Antibody Fv variants against an archaeal HicA family toxin

The target is a type II toxin-antitoxin system HicA family toxin from Archaea.

Target sequence: MKLPQVSSHTLIKKFKRIGYQDAPFQGKGSHVALFKDADGTKLLVIIPKRDPIPIGTLMSIMKQARMERDEFYLFLTS

Starting Fv, with heavy (HC) and light (LC) chains each numbered sequentially: VH: QVQLVQSGAEVKKPGASVKVSCKAFGYIFGSDYFHWVRQAPGQGLEWVGWIDFFKGETNYAQKFQGRVTMTRDTSISTAYMELSRLRSDDTAVYYCARAYGNVRILLIWGQGTMVTVSS VL: DIQMTQSPSSVSASVGDRVTIACRASESIEQPLNWYQQRPGKAPQLLIYAAKKLKSGVPSRFSGSGSGTDFTLTINSLQPEDFATYYCQQGYSEPVTFGGGTKLEIK

This is the structural model for those sequences.
């Protein structure tokens, strides 16, 4: 199964819909840091402002969010 | 990698209650529903209901309304199903399964919990 | 409620055979239509979701097709590990419902 292409803007919106918020510290404009506290588990995803997001980077984001591949596919395509 | 591990087998008398647990290892992300599905010996799969793991909202099959309660404890990544007023035809393997969001695709299944109801 | 009817209820086949299992919904459904494999003594496992998407790690000899009321699971070149019971499931509307299962046995 191949992961779809996704823009940074779309991916940021999708993460915010599942409860991620902008991290307390944001770097300069090359990346967006999103943070979520999932009942004592602290999750941080770093999304580059690059369109399209390279597949290797997308896989890293999946791991940062601790999603399995089919779950991430459904997350991206929903 | 996510695994669902269920509590051990239970033997109950008619009229008792049983509470089955389903602990998630790995991670539960913010759009998880836990479904419960049972299978009587030699029979097919029967949906019991779901719980929205983070919101706590539930939906039960009509057959189980009034006898089933699904709960969860987000601090230990565990979902529960309690079935009351047990009768012999509740004898089954009870499975938990995890779905991404409300899309009702049962991605990951627990190993099942045998519940035997006998006099 | 949407009833799911599987056919056949059982099938006897040999290694290397091609097997087709049908699943019919009592009314037209959109997605998802899912397929599960259950080996004896084991929990069900997702094979195919949304009618035709293979779950990661599922061999390409499995395929799904169909829409509306009629759906099909096909196994090309049957392997020894494929002898199991197969269930379809609609997730389009609640309550969630499963087909009655198709038991695939060694001839």

All structures and outcomes here are predictions from a structural model, and none has been measured.

1. The binder with HC Phe29→Lys/HC Gly30→His/LC Lys53→Phe is predicted to underperform the start. Originally, HC Phe29 rests against target Met67 and Glu71, HC Gly30 grazes target Ile18 and Lys36, and LC Lys53 hydrogen-bonds to target Tyr73. The variant cannot be placed reliably, so its contacts are unknown. The start remains the working design.

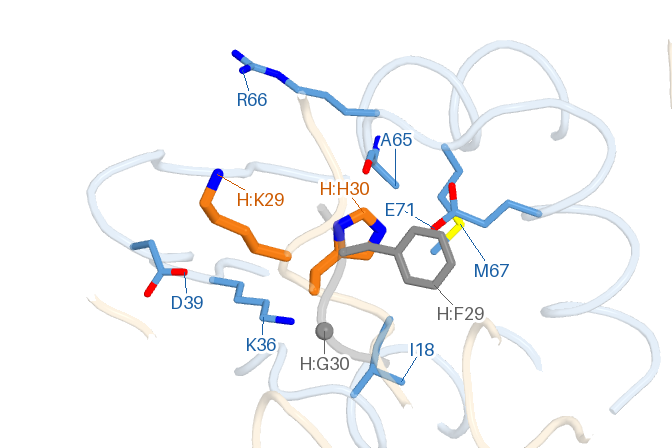
HC Phe29→Lys/HC Gly30→His near target Ile18, Lys36, Met67 and Glu71, with old side chains gray, new ones orange and target residues blue. Here and below, any dashes link polar atoms that lie close in one sampled model; some don't hold up in repeat predictions, and the text doesn't count them.

2. The HC Arg98→Glu/LC Tyr49→Phe/LC Leu54→Phe form is expected to grip the target less tightly. Beforehand, HC Arg98 forms a salt bridge with target Glu71, while LC Tyr49 hydrogen-bonds to target Asp70, which LC Leu54 brushes. No dependable pose emerges. Charge repulsion and the missing tyrosine hydroxyl are plausible costs, but this trial cannot separate them.

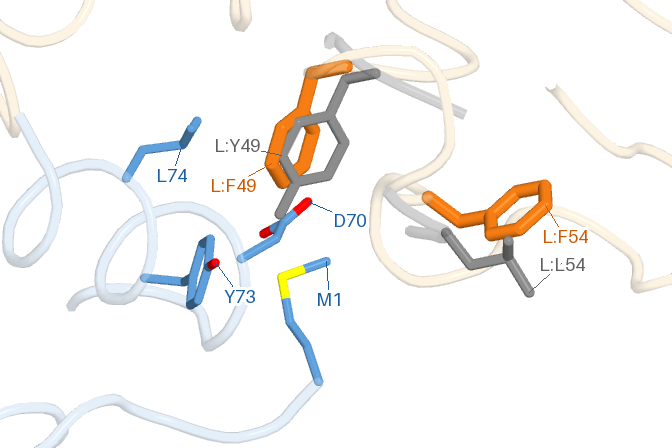
LC Tyr49→Phe/LC Leu54→Phe beside target Met1, Asp70, Tyr73 and Leu74.

3. After HC Gly30→Asn/HC Leu107→Pro/LC Ser56→Gly, the binder shows a predicted loss in affinity. In the working design, HC Leu107 lies against target Glu71 and Leu74, and LC Ser56 hydrogen-bonds to target Asp70 through backbone and side chain. The swaps remove that hydroxyl, constrain the HC backbone and enlarge HC residue 30, but an uncertain pose leaves the cause open.

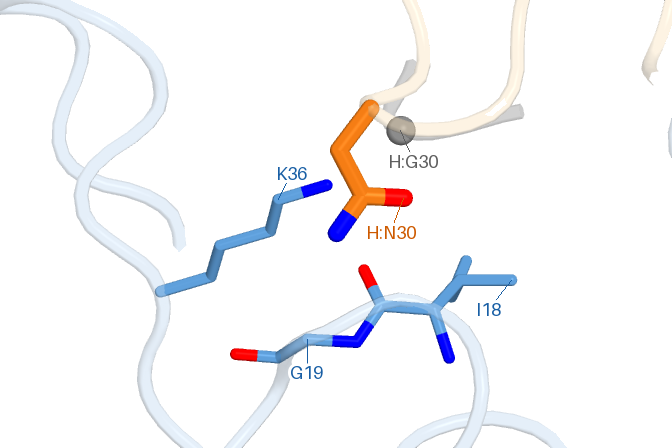
HC Gly30→Asn laid onto the working design's pose, near target Ile18, Gly19 and Lys36.

4. The binder with HC Tyr27→Val/HC Ile28→Leu/HC Ser31→Leu is predicted to outbind the working design and replaces it. In CDR-H1, Val27 meets target Thr41, whereas tyrosine met target Leu43 and Arg66. HC Leu28 now grazes target Lys36, and HC Leu31 sits more fully against target Ile18. Elsewhere, HC Gln1 reaches target Glu68 and HC Phe29 reaches target Phe75, while HC Leu107 leaves target Glu71. Added nonpolar contact may help, though no swap is isolated.

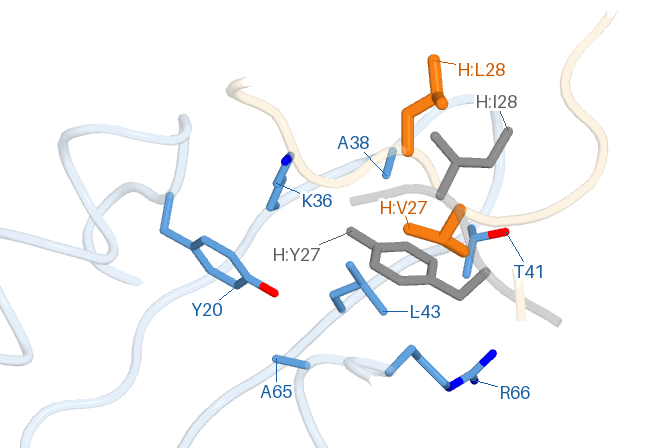
HC Tyr27→Val/HC Ile28→Leu among target Lys36, Thr41, Leu43 and Arg66.

5. The HC Val27→Tyr/HC Leu31→Ser/LC Lys53→Ile form is modelled to grip more tightly and becomes the working design. The restored HC Tyr27 moves from target Thr41 to Ala38, and the restored HC Ser31 only skims target Ile18. HC Phe29 trades target Phe75 for Arg66. In CDR-L2, Ile53 gives up lysine's hydrogen bond to target Tyr73 but still lies against that residue and adds target Met1. An aliphatic side chain plausibly suits this pair, although the reversions may contribute.

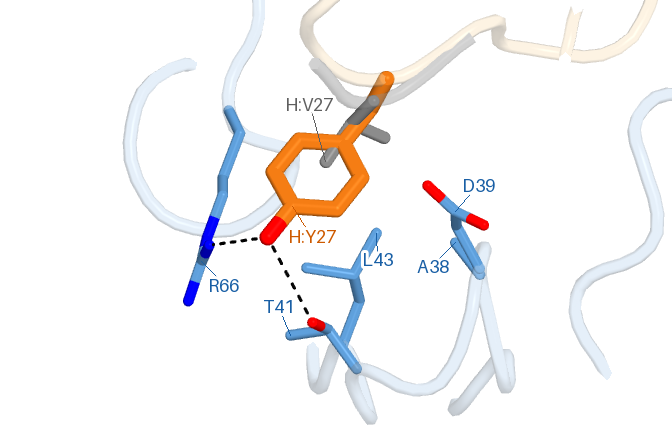
HC Val27→Tyr with target Ala38, Thr41, Leu43 and Arg66.

6. After HC Gly30→Asp, the binder shows a large loss in computed affinity. The glycine lightly touches target Ile18 and Lys36, and with aspartate the complex has no reliable arrangement. This spot in CDR-H1 may lack room for a side chain, or need a backbone shape that glycine adopts most easily.

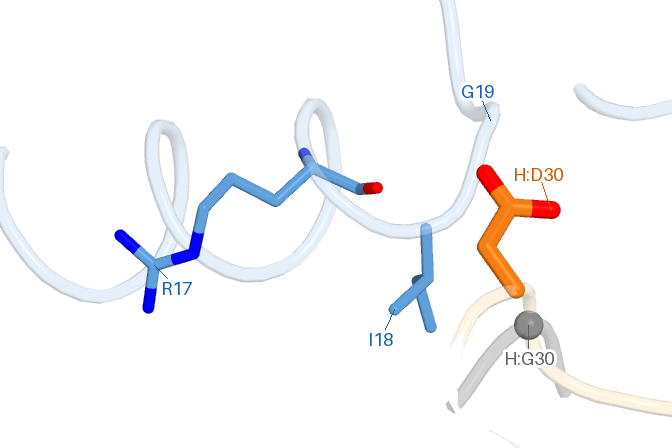
HC Gly30→Asp beside target Arg17, Ile18 and Gly19.

7. The binder with HC Leu28→Thr/HC Tyr100→Phe/HC Asn102→Asp is predicted to underperform the working design. HC residue 28 makes no lasting contact in either form. The HC ring at 100 keeps target Phe75 but exchanges Met67 and Glu71 for Leu74. HC Asp102 loses asparagine's faint touch on target Leu74, and HC Phe29 leaves target Arg66. This trial alone cannot assign the loss to one swap.

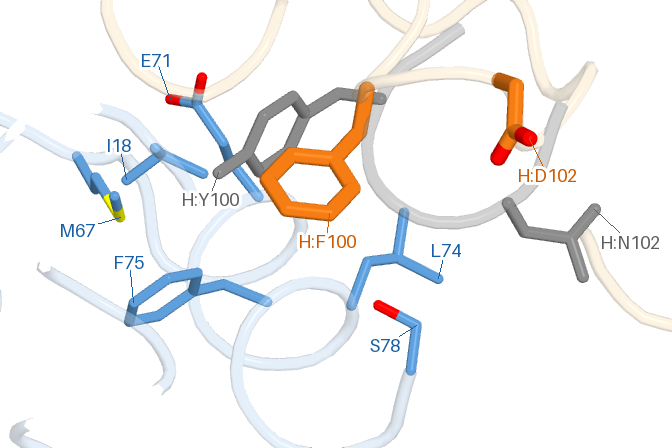
HC Tyr100→Phe/HC Asn102→Asp near target Met67, Glu71, Leu74 and Phe75.

8. The HC Tyr27→Arg/HC Arg98→Tyr/LC Lys55→Pro form is expected to grip far less tightly. Before the swaps, HC Tyr27 contacts target Ala38, HC Arg98 pairs with target Glu71, and LC Lys55 brushes target Asp70. Tyrosine cannot preserve the salt bridge, a likely cost, but the variant's placement is too uncertain to read.

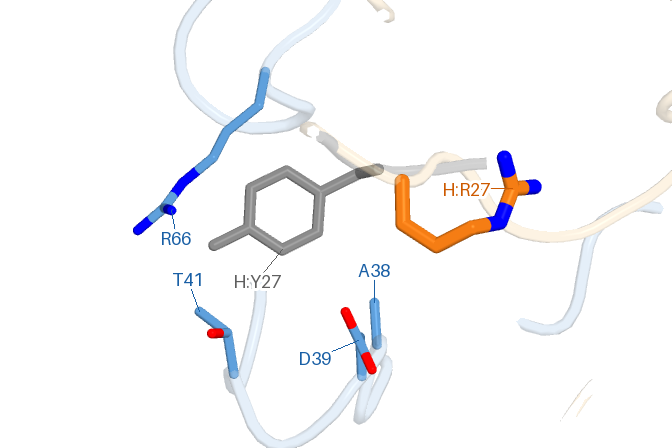
HC Tyr27→Arg superimposed on the working design's pose, near target Ala38, Asp39, Thr41 and Arg66.

9. After HC Gly101→Asn, the binder shows a predicted drop in affinity. This CDR-H3 glycine skims target Leu74 and Ser78, while asparagine skims only Ser78. HC Tyr100 and HC Ile105 gain contact with target Leu74, but HC Tyr100 loses target Glu71 and HC Phe29 loses target Arg66. The added side chain seems to displace its neighbours without contributing much itself.

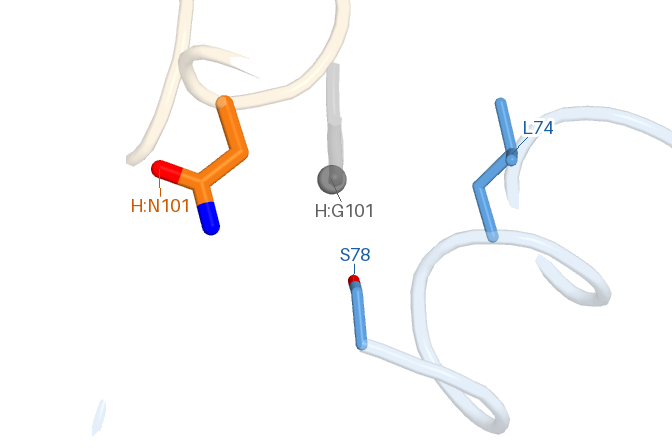
HC Gly101→Asn next to target Leu74 and Ser78.

10. The binder with LC Ile53→Tyr is predicted to underperform the working design by a wide margin. Isoleucine nestles against target Met1 and Tyr73, whereas tyrosine keeps only Met1, and the binder shifts on the target. The ring may be too bulky here, which would also fit the phenylalanine in trial 1.

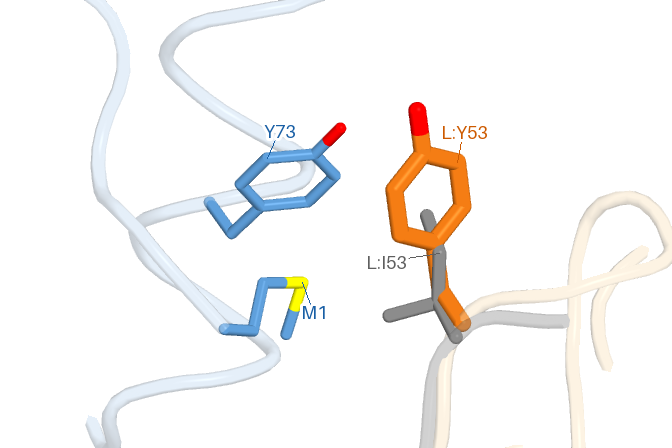
LC Ile53→Tyr with target Met1 and Tyr73.

11. The HC Gly101→Val form is modelled to grip far less tightly. Valine keeps a light touch on target Ser78 and loses the one on Leu74, too small a change to explain the result. Together with trial 9, it suggests that CDR-H3 needs glycine's small size or backbone freedom.

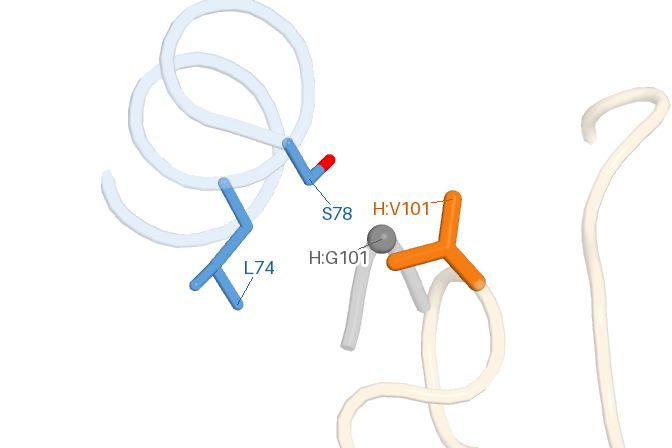
HC Gly101→Val next to target Leu74 and Ser78.

12. After HC Tyr100→Phe, the binder shows a predicted gain in affinity, and the swap enters the working design. Both rings lie against target Met67, Glu71 and Phe75, so the contacts do not explain the gain. Shedding a hydroxyl may suit this largely nonpolar patch. The loss in trial 7 therefore probably arises from its other swaps or from the combination.

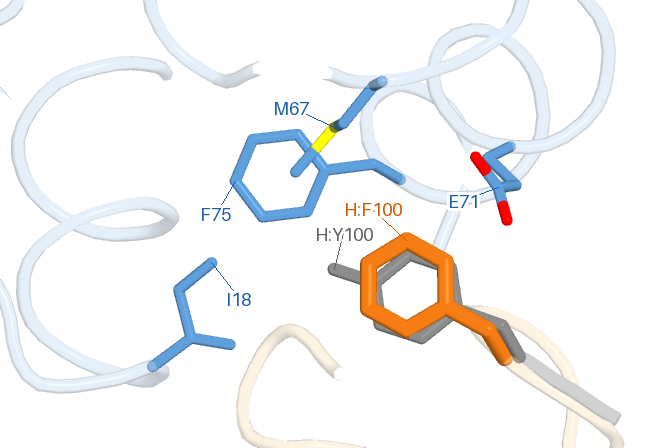
HC Tyr100→Phe among target Ile18, Met67, Glu71 and Phe75.

13. The binder with HC Phe29→Trp/HC Gly30→Leu/HC Phe100→Lys is predicted to fall far short of the working design. There, HC Phe29 lies against target Arg66, Met67 and Glu71 and makes a backbone hydrogen bond to target Lys36, while HC Phe100 covers target Met67, Glu71 and Phe75. The variant has no trustworthy pose. Crowding in CDR-H1 and a charge on the nonpolar patch are both possible causes.

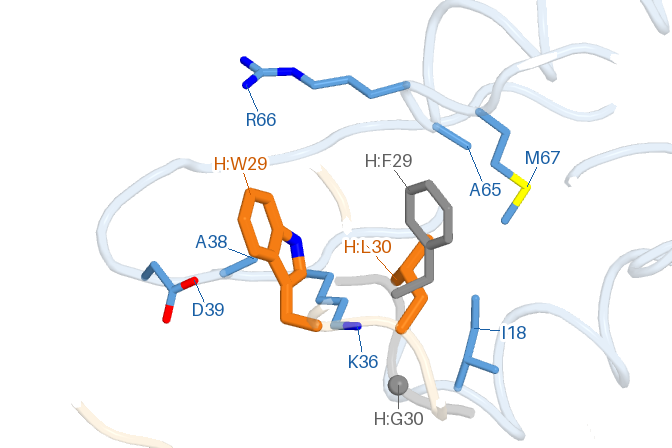
HC Phe29→Trp/HC Gly30→Leu laid onto the working design's pose, near target Ile18, Lys36, Arg66 and Met67.

14. The HC Phe100→His form is expected to grip much less tightly. Histidine retains target Glu71 but loses Met67 and Phe75, and HC Tyr27 loses a hydrogen bond to target Lys36. The smaller, more polar ring appears to cover the patch poorly. Predicted binding thus follows hydrophobicity here: phenylalanine, then tyrosine, then histidine.

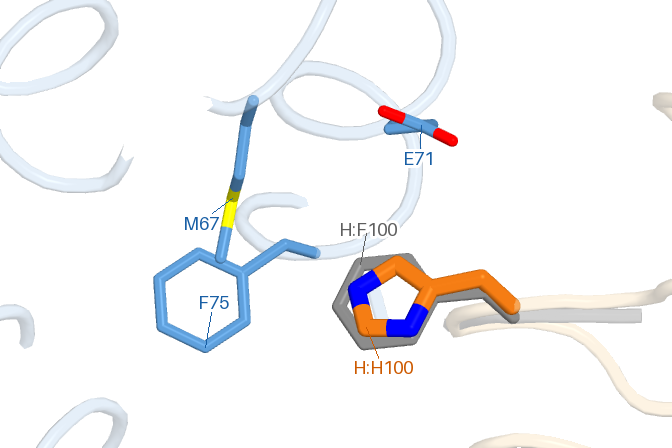
HC Phe100→His with target Met67, Glu71 and Phe75.

15. After HC Gly30→Glu/HC Arg98→Gly/HC Gly101→Ala, the binder shows a large computed loss in affinity. The swaps remove the side chain that pairs with target Glu71 and enlarge both glycines, one near target Ile18 and Lys36, the other near target Leu74, Phe75 and Ser78. New contacts cannot be established, and any of the swaps could contribute.

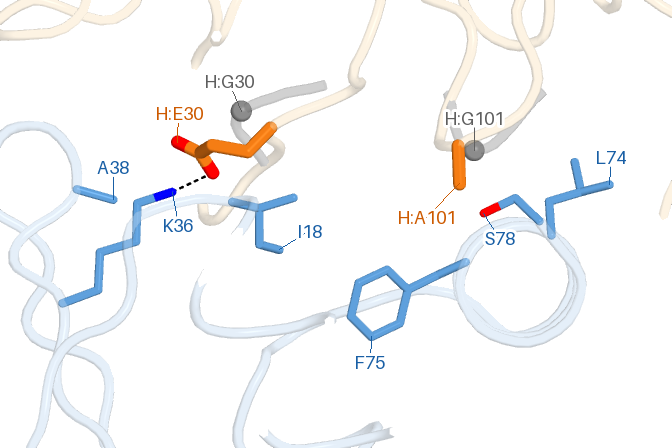
HC Gly30→Glu/HC Gly101→Ala with target Ile18, Lys36, Leu74, Phe75 and Ser78.

16. The binder with HC Ser31→Ala/LC Tyr92→Lys/LC Glu94→Asp is predicted to roughly match the working design, which stays unchanged. HC Ala31 grazes target Ile18 just as serine does. Neither CDR-L3 position holds a steady target contact before or after, which probably accounts for the tolerance.

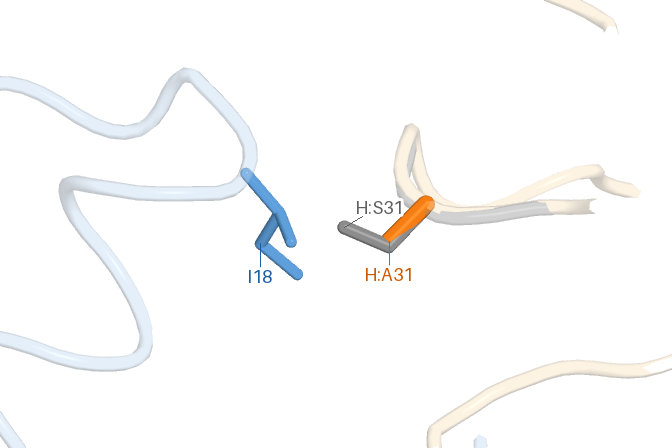
HC Ser31→Ala beside target Ile18.

17. The HC Arg98→Lys form is modelled to grip far less tightly. Lysine preserves the salt bridge with target Glu71, yet HC Phe100 slips from target Met67 and Glu71 toward Leu74, and HC Phe29 leaves target Arg66. Charge alone appears insufficient. Arginine's longer reach and flat guanidinium group may hold the spacing that seats both rings.

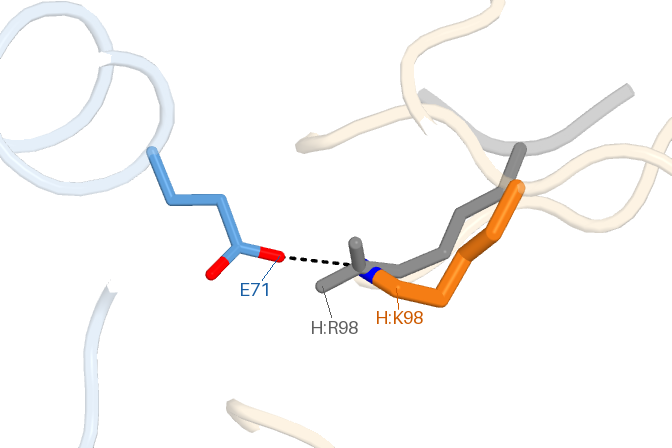
HC Arg98→Lys with target Glu71.

18. After LC Pro32→Gly, the binder shows approximate parity in predicted affinity with the working design, and the swap is not carried forward. This CDR-L1 position makes no persistent target contact as either residue, so its rigidity seems to matter little at the interface.

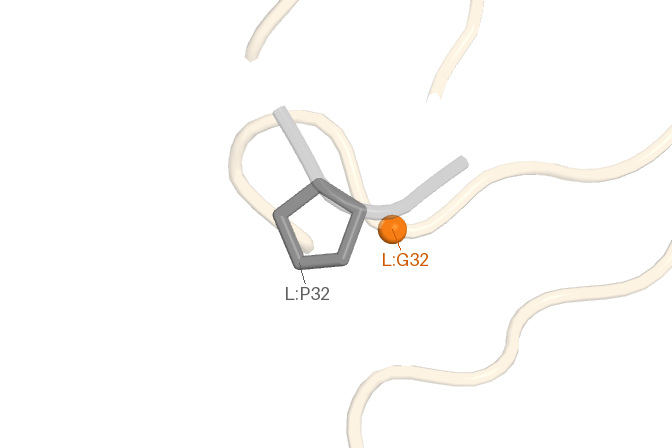
LC Pro32→Gly, with no target residue close enough to be drawn.

The best design overall comes from trial 12. It differs from the start by HC Ile28→Leu/HC Tyr100→Phe/LC Lys53→Ile and is predicted to bind far better, with moderate confidence in the modelled interface.

Final sequence: VH: QVQLVQSGAEVKKPGASVKVSCKAFGYLFGSDYFHWVRQAPGQGLEWVGWIDFFKGETNYAQKFQGRVTMTRDTSISTAYMELSRLRSDDTAVYYCARAFGNVRILLIWGQGTMVTVSS VL: DIQMTQSPSSVSASVGDRVTIACRASESIEQPLNWYQQRPGKAPQLLIYAAKILKSGVPSRFSGSGSGTDFTLTINSLQPEDFATYYCQQGYSEPVTFGGGTKLEIK

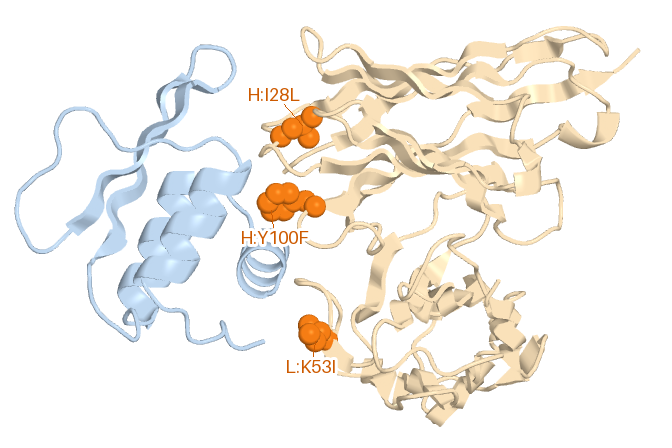
The whole final complex, with the target pale blue, the binder pale orange and side chains that differ from the start as orange spheres.

Against this target, the predictions favor hydrophobic contact around the helix bearing Asp70 to Phe75, with polar partners for its acidic residues. HC Arg98 pairs with target Glu71, while phenylalanines at HC 29 and 100 together cover target Arg66, Met67, Glu71 and Phe75. Aliphatic HC Ile105 and HC Leu107 meet target Leu74, and LC Ile53 fits target Met1 and Tyr73. LC Tyr49 and LC Ser56 offer hydrogen bonds to target Asp70, and HC Tyr27 reaches target strand residues Lys36, Ala38 and Leu43. Of these, single swaps support only arginine at HC 98, phenylalanine at HC 100 and isoleucine at LC 53; the rest are inferred from contacts and combined swaps.

The predictions also favor keeping glycine at HC 30 and 101, despite their faint contacts. They disfavor a polar ring at HC 100, a bulky ring at LC 53, and even lysine at HC 98. HC 31 and LC 32, 92 and 94 appear more forgiving.